The surface this binder covers, on an AraC family transcriptional regulator from Pseudomonas, is built from helices and their neighboring loops. One part offers a phenylalanine, an alanine and histidines, another offers a valine and a proline, and charged side chains border both.

Target sequence: MENEHQDSAQRSAPAVTGGLAPWRLELVKQQILTDLSKKISVPELAQSCALSRSHFSRAFKRSTGMSPQDWIRHQRIAQAQQLIQHSSLTLTQISAECGFFDQAHFSHMFTKTAGTNPAIWRFQALAAVVA

The binder is a nanobody, numbered sequentially rather than by an antibody scheme, and starts as: QVQLQESGGGLVQAGGSLRLSCAASGNTSIIDYMGWYRQAPGKEREFVAGISGSSTNSADSVKGRFTISRDNAKNTVYLQMNSLKPEDTAVYYCAAWSEYLQRAYWGQGTQVTVSS

Predicted complex (target, then binder):
């Protein structure tokens, strides 16, 4: 290989051994991010890639460092933070918009990730924006 | 499929204690969150307590009185209910959530009756 590194450098991201091809990974991420409120099951994502459930989950984890369901949950929490900061939606509405089981589940997962419950986080985020 | 079986309900006097159990069976590796809910006569089902990993949360109405815990080896979640009040009388339901399948599973419920 004269310039294997140069061929790799022309890609948007390097391929990971045993992972999803970079173009496929990007398509899956876009499919997830298009509407987080929808029921996005891992079997459906695997089917859209023409992969078995186990192969898809393993390849996705190789590419991203986390399981598909963990990656989706992180995106939903990030979206919830955006909605808290930039909308007048209630926490119940935000929970539904972000595809959580119910508000209790949302509050639990949010607190686990953000360190404080969504109501307190909203108050703190508004204070930080003013500063 | 996931099946949930509650146990431990019954009749207890105010101020007493009960411990509810929820045993999960079937494909339990896909469960990410388990919780207890209750429905009193004529009321909507309401959240009581939830657990994900070692992290727990509970409704304000039961804080300090009810504790949720889990035995991972048995795939069983517990609700320790202390200082019970007549207003805690309800059917208690166990729920499990799979982020992998985007699906909820419910137990059949267990009656808790607190007499004054």

All structures and outcomes here are computed, and none is measured. Initially, the binder's CDR1 and CDR2 loops face the target helix bearing His108, its framework meets target Phe101, and its CDR3 reaches target Val42. Each variant is compared with the working design, the best so far.

We begin with Glu99Ile+Gln102Val+Ala104Met in CDR3. Binder Glu99 rests on target Gln69, Gln102 lies against target Lys39 and Ile40 and hydrogen bonds to Arg76, and binder Ala104 touches target Phe101. Compared with the starting design, this binder shows a large predicted loss of affinity. It has no reliable modelled placement. Valine cannot keep the bond to Arg76, though any of the replacements could be responsible.

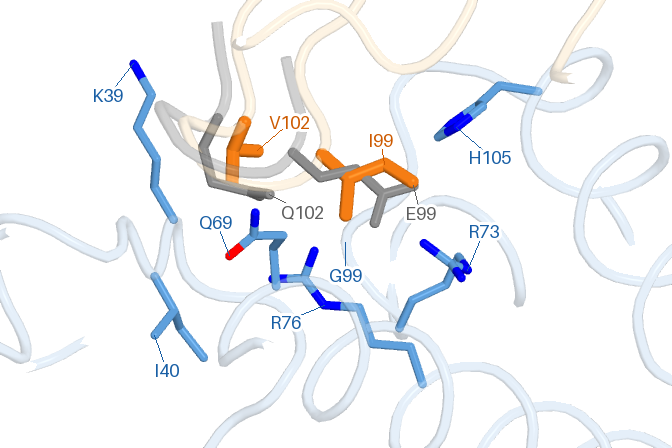
Gln102Val and Glu99Ile overlaid on the earlier pose, with old side chains gray, new ones orange, and target residues, including Gln69 and Arg76, blue. The close-ups each come from a single predicted structure, whose polar contacts are dashed; the text follows the consensus of the predictions, so the two can differ.

Tyr100Ser changes a CDR3 residue that packs against target Val42 and Pro43 and shares a backbone hydrogen bond with Val42. With this replacement, the complex is expected to be much less stable. No dependable pose emerges. Serine has the same backbone groups, so the missing ring probably matters, covering nonpolar surface and steadying the loop.

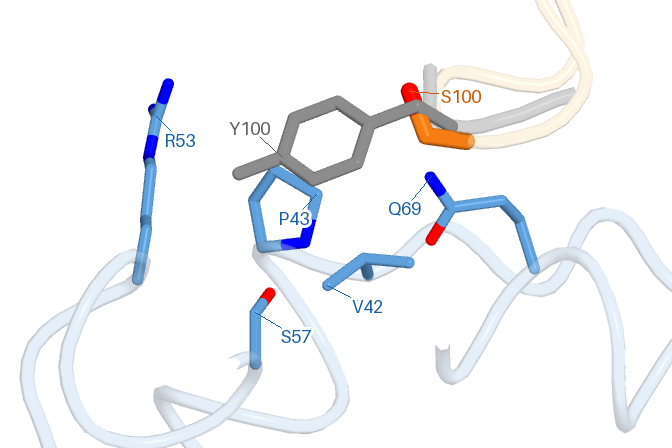
Tyr100Ser overlaid on the earlier pose, near target Val42 and Pro43.

Glu99Asp+Ala104Pro alters the CDR3 residues touching target Gln69 and Phe101. Against the working design, this variant wins on predicted affinity, and both replacements carry forward. Those contacts persist, and Asp99 adds a salt bridge to target Arg73. The shorter acid may place its charge better, and proline may stiffen the loop, but their effects cannot be separated.

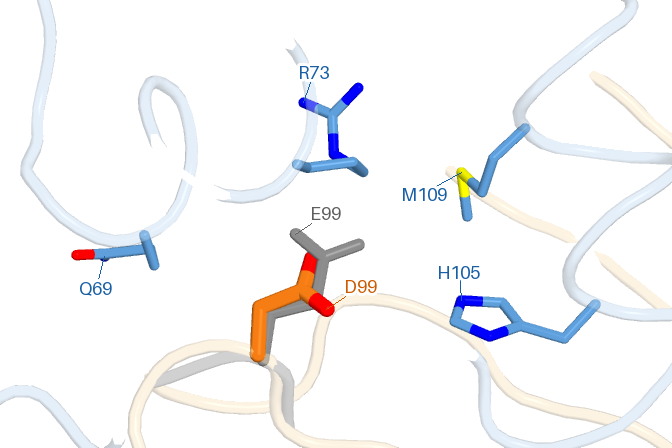
Glu99Asp beside target Gln69 and Arg73.

Met34Ser+Gly50Thr+Asn57Leu spans two loops. In CDR1, Met34 has no steady target contact; in CDR2, Gly50 grazes target His108, while Asn57 packs and hydrogen bonds there. Relative to the working design, the binder shows a gain in predicted affinity, and all three are kept. Thr50 now hydrogen bonds to His108 and touches target Ala104, Leu57 covers both, and Ser34 stays out of contact. Binder Tyr33 gains contacts with target Phe101, Asp102 and Ala104, while binder Ser52 and Ser55 release target Lys112. Fuller packing around the small alanine plausibly helps.

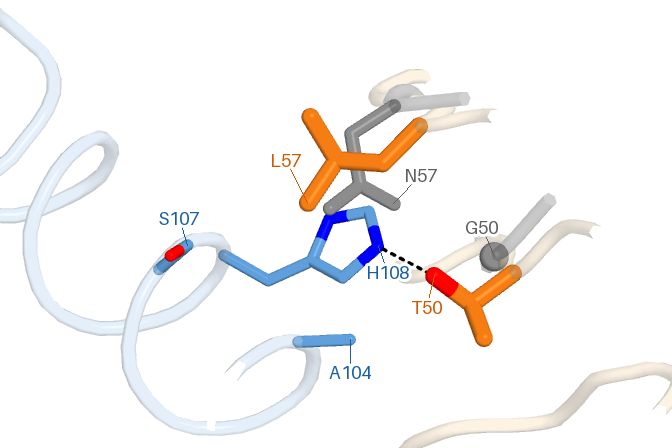
Asn57Leu and Gly50Thr beside target Ala104 and His108.

Leu57Gln+Tyr100Leu replaces the leucine over target Ala104 and His108 and the ring over target Val42 and Pro43. The resulting complex is predicted to be far less stable. Gln57 retains only His108, while Leu100 touches target Val42 and Arg53 but loses Pro43 and the backbone bond. Both nonpolar patches seem less well covered.

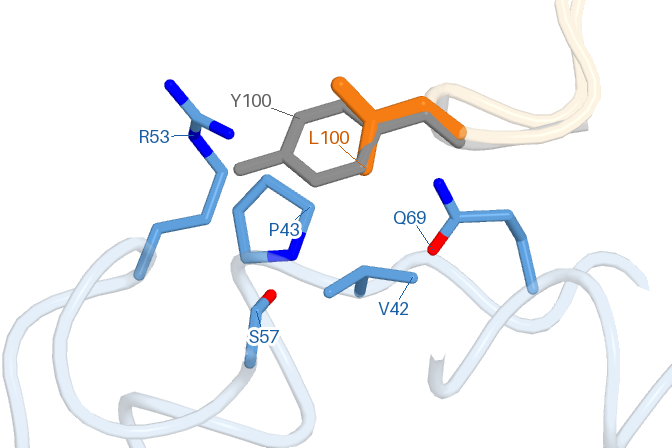
Tyr100Leu beside target Val42, Pro43 and Arg53.

Thr50Gly+Leu57Ser+Asp99Glu changes the CDR2 pair on target Ala104 and His108, and the acid paired with target Arg73. This variant loses heavily to the working design on predicted affinity. Its placement is uncertain. Glycine and glutamate are the starting residues, and restoring them with a small serine at 57 probably strips away useful packing.

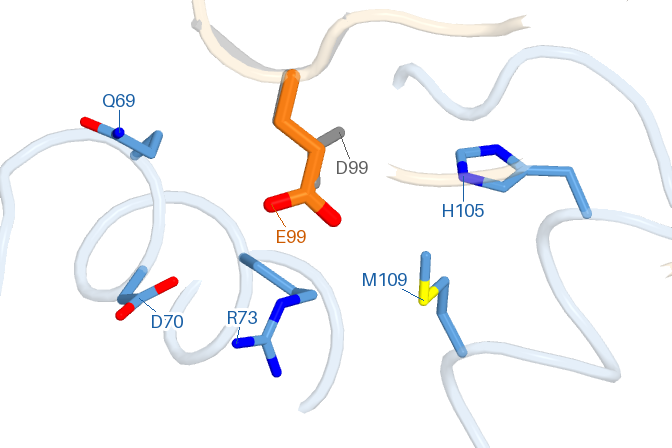
Asp99Glu near target Gln69 and Arg73.

Asp99Asn+Gln102Phe replaces the binder's partners for target Arg73 and Arg76. Compared with the working design, computed affinity falls sharply. No convincing arrangement is found. Asparagine lacks the charge and phenylalanine the hydrogen bonding groups, so both arginines may be left poorly matched.

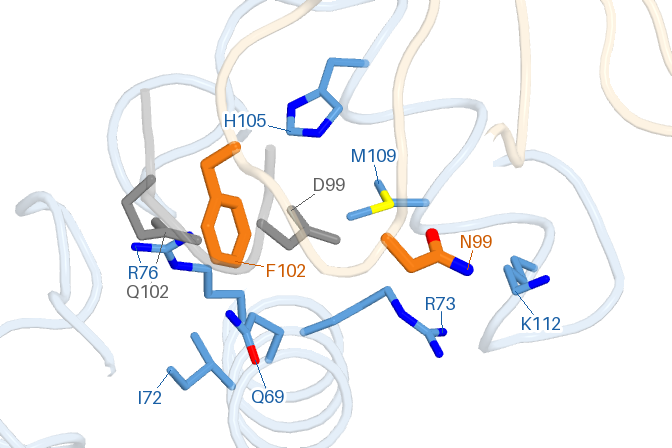
Gln102Phe and Asp99Asn near target Gln69, Arg73 and Arg76.

Ile30Ser changes a CDR1 residue with no lasting target contact. With serine here, the complex is expected to be more stable, and this becomes the working design. Ser30 also makes no steady contact, but binder Asp32 gains a salt bridge to target Lys112 and binder Ala95 meets target Phe101, while binder Ser55 loses its hydrogen bond to target His108. The benefit appears indirect, perhaps through a resettling of the loop.

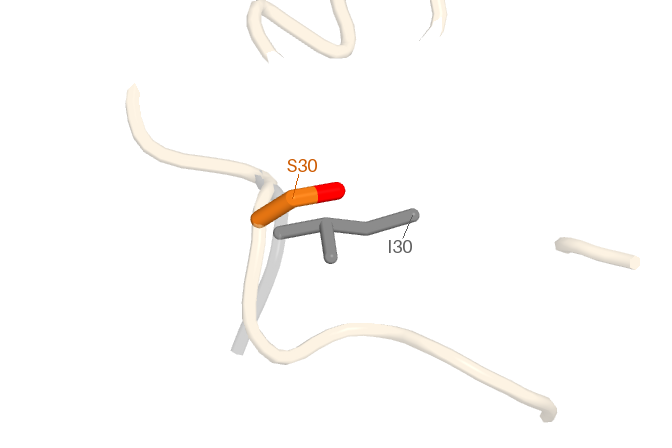
Ile30Ser, with no target residue close enough to draw.

Ser52Gly removes a CDR2 side chain resting on target His108. Against the working design, the variant loses on predicted affinity. Binder residues 50, 52 and 55 gain backbone hydrogen bonds to His108, but binder Tyr33 loses its bond to the target His105 backbone, and binder Ala95 leaves target Phe101. Those losses, or glycine's flexibility, may outweigh the new bonds.

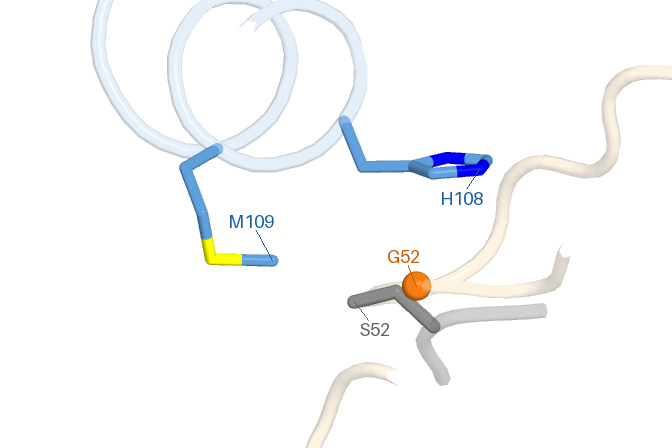
Ser52Gly beside target His108 and Met109.

Gln102Trp replaces the glutamine that lies along target Lys39, Ile40 and Ser41 and bonds to Arg76. This binder shows a large loss of predicted affinity relative to the working design. It cannot be placed reliably. The rigid indole is probably too bulky, and it lacks an oxygen to accept arginine's hydrogen bond.

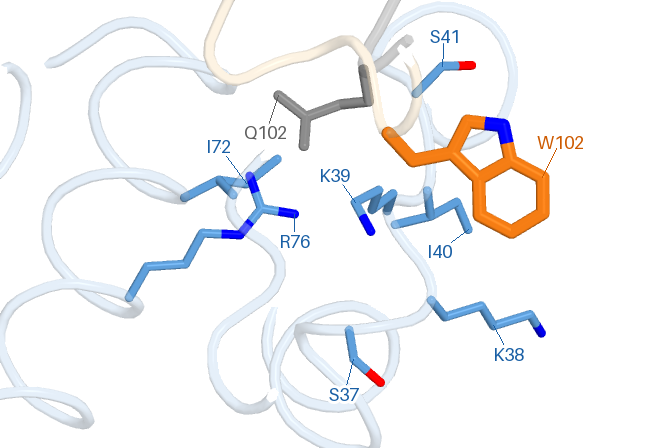
Gln102Trp overlaid on the earlier pose, near target Lys39, Ile40 and Arg76.

Tyr33Trp+Tyr100Asn+Leu101Phe involves both parts of the site. Binder Tyr33 sits among target Phe101, Ala104, His105 and His108, bonding to Asp102 and the His105 backbone; binder Tyr100 and Leu101 share target Pro43. The complex is predicted to become much less stable. Its geometry is unresolved. Losing the ring at 100 might suffice, and tryptophan also lacks Tyr33's hydroxyl.

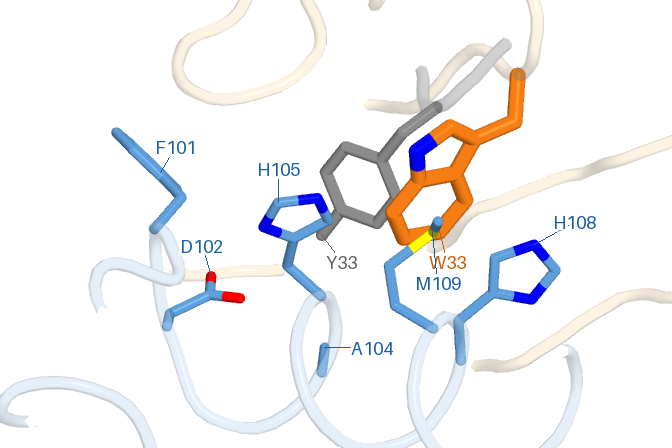
Tyr33Trp among target Phe101, Asp102, His105 and His108.

Tyr100Asp+Gln102Ala changes the CDR3 residues lying along the target from Lys39 to Pro43. On predicted affinity, this variant falls far behind the working design. No trustworthy pose results. Aspartate probably suits the nonpolar patch poorly, and alanine cannot bond to target Arg76.

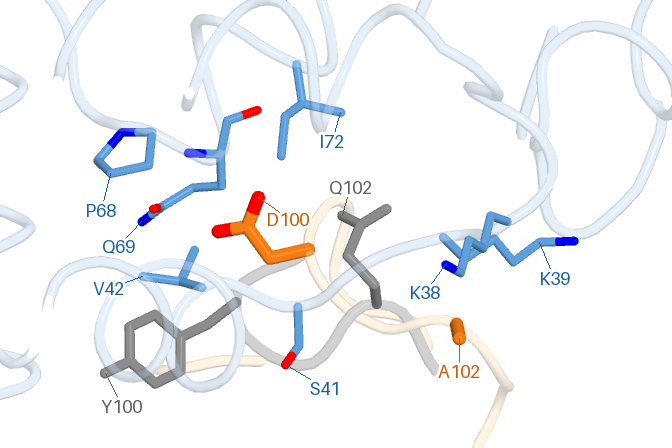
Gln102Ala and Tyr100Asp overlaid on the earlier pose, near target Lys39 and Val42.

Ser52Lys+Ser55Thr+Leu57His alters CDR2 around target His108, which Ser52 and Leu57 press against and Ser55 only brushes. Compared with the working design, the binder shows a steep drop in modelled affinity. Its contacts are uncertain. The new lysine may be repelled by target Lys112, and histidine may cover target Ala104 less well than leucine.

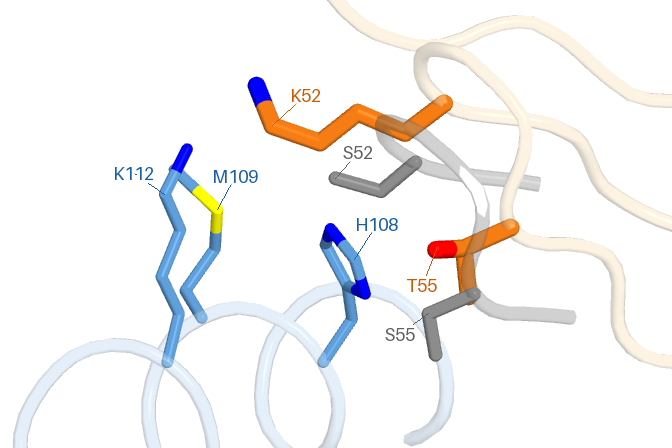
Ser52Lys and Ser55Thr near target His108, Met109 and Lys112.

Leu57Glu+Asp99Lys+Tyr100Phe replaces the leucine on target Ala104 and His108, the aspartate now touching only target Gln69, and the tyrosine on target Val42 and Pro43. With these, the complex is expected to be far less stable. No clear binding mode appears. Charge on a nonpolar patch, or lysine near target Arg73, could explain this, so the value of tyrosine's hydroxyl remains unknown.

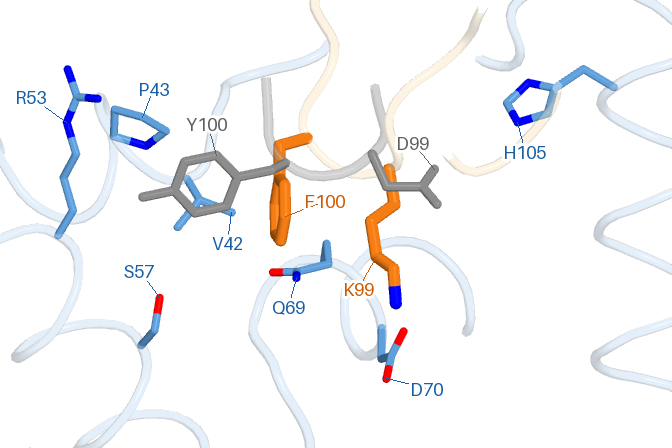
Tyr100Phe and Asp99Lys overlaid on the earlier pose, near target Val42, Pro43 and Gln69.

Thr50Gln+Ser55Ala+Leu57Thr changes the pair covering target Ala104 and His108, plus the serine skimming His108. The variant loses to the working design by a wide margin in predicted affinity. Gln50 still bonds to His108, as binder Ser52 now does, but neither Gln50 nor Thr57 covers Ala104. Binder Asp32 loses its salt bridge and Tyr33 its hydrogen bonds. Bonding to the histidine apparently cannot compensate.

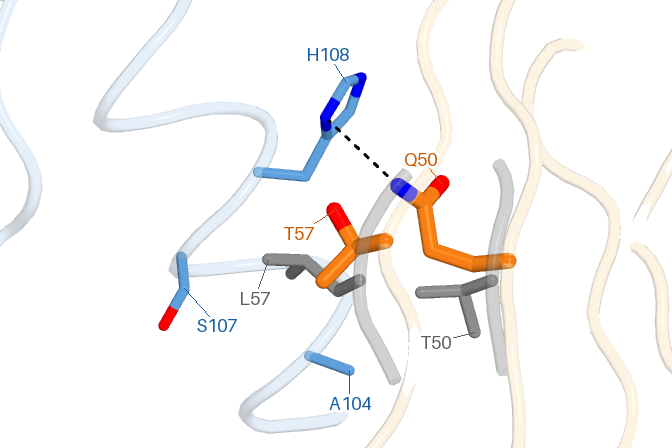
Thr50Gln and Leu57Thr beside target Ala104, Ser107 and His108.

Thr50Arg+Gln102His replaces hydrogen bond partners of target His108 and Arg76. Relative to the working design, predicted affinity is much lower. The binder finds no well-defined position. Arginine may crowd the space that threonine fills, and histidine may not reproduce glutamine's reach.

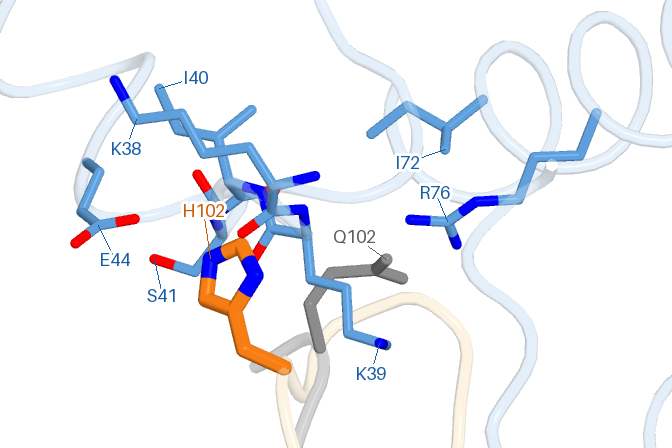
Gln102His overlaid on the earlier pose, near target Lys39, Ser41 and Arg76.

In Ser55Leu+Ala95Trp+Trp97His, the old serine brushes target His108, while CDR3's Ala95 and Trp97 meet target Phe101, the tryptophan also reaching target Lys39 and His105. The complex is computed to be much less stable. Its structure is in doubt. Added bulk at 95 may clash, while a smaller ring at 97 may leave Phe101 exposed.

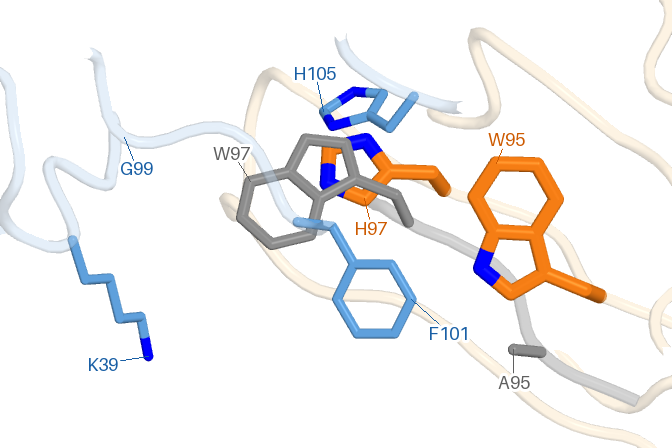
Trp97His and Ala95Trp near target Lys39, Phe101 and His105.

The best design overall carries Ile30Ser+Met34Ser+Gly50Thr+Asn57Leu+Glu99Asp+Ala104Pro. Its interface is modelled with confidence, and its predicted binding is far better than at the start.

Final sequence: QVQLQESGGGLVQAGGSLRLSCAASGNTSSIDYSGWYRQAPGKEREFVATISGSSTLSADSVKGRFTISRDNAKNTVYLQMNSLKPEDTAVYYCAAWSDYLQRPYWGQGTQVTVSS

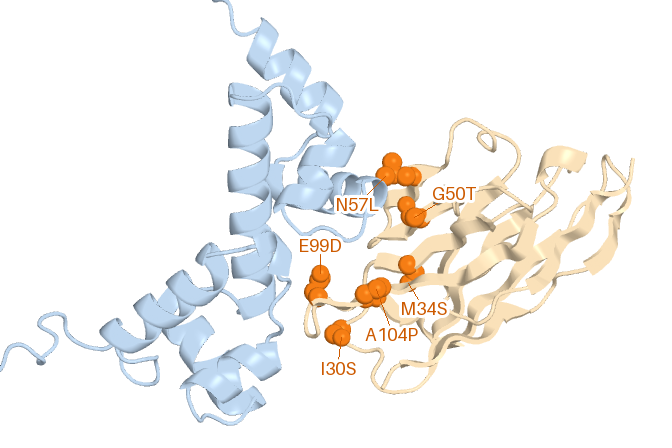
The whole final complex, with the target pale blue, the binder pale orange, and side chains that differ from the start as orange spheres.

The predictions favor a binder that surrounds target Phe101 with aromatic side chains (Tyr33, Tyr37, Trp97 and Trp106) and compact ones (Ala95 and Pro104), with both tyrosines bonding to target Asp102. Over target Ala104 and His108, they favor a small hydrogen bonding residue at binder position 50 together with leucine at 57, and serine rather than glycine at 52. In CDR3, they favor Tyr100 on target Val42 and Pro43, and slender, polar Gln102 beside target Arg76. Binder Ser30 seems to help indirectly, with Asp32 pairing to target Lys112. Binder Asp99 is supported only jointly with Pro104, and its salt bridge is absent from the final model.

Single replacements argue against serine at binder position 100, tryptophan at 102 and glycine at 52. Combined replacements suggest, less firmly, avoiding polar residues at 57, long side chains at 50, positive charge at 52 or 99, and any loss of the glutamine at 102.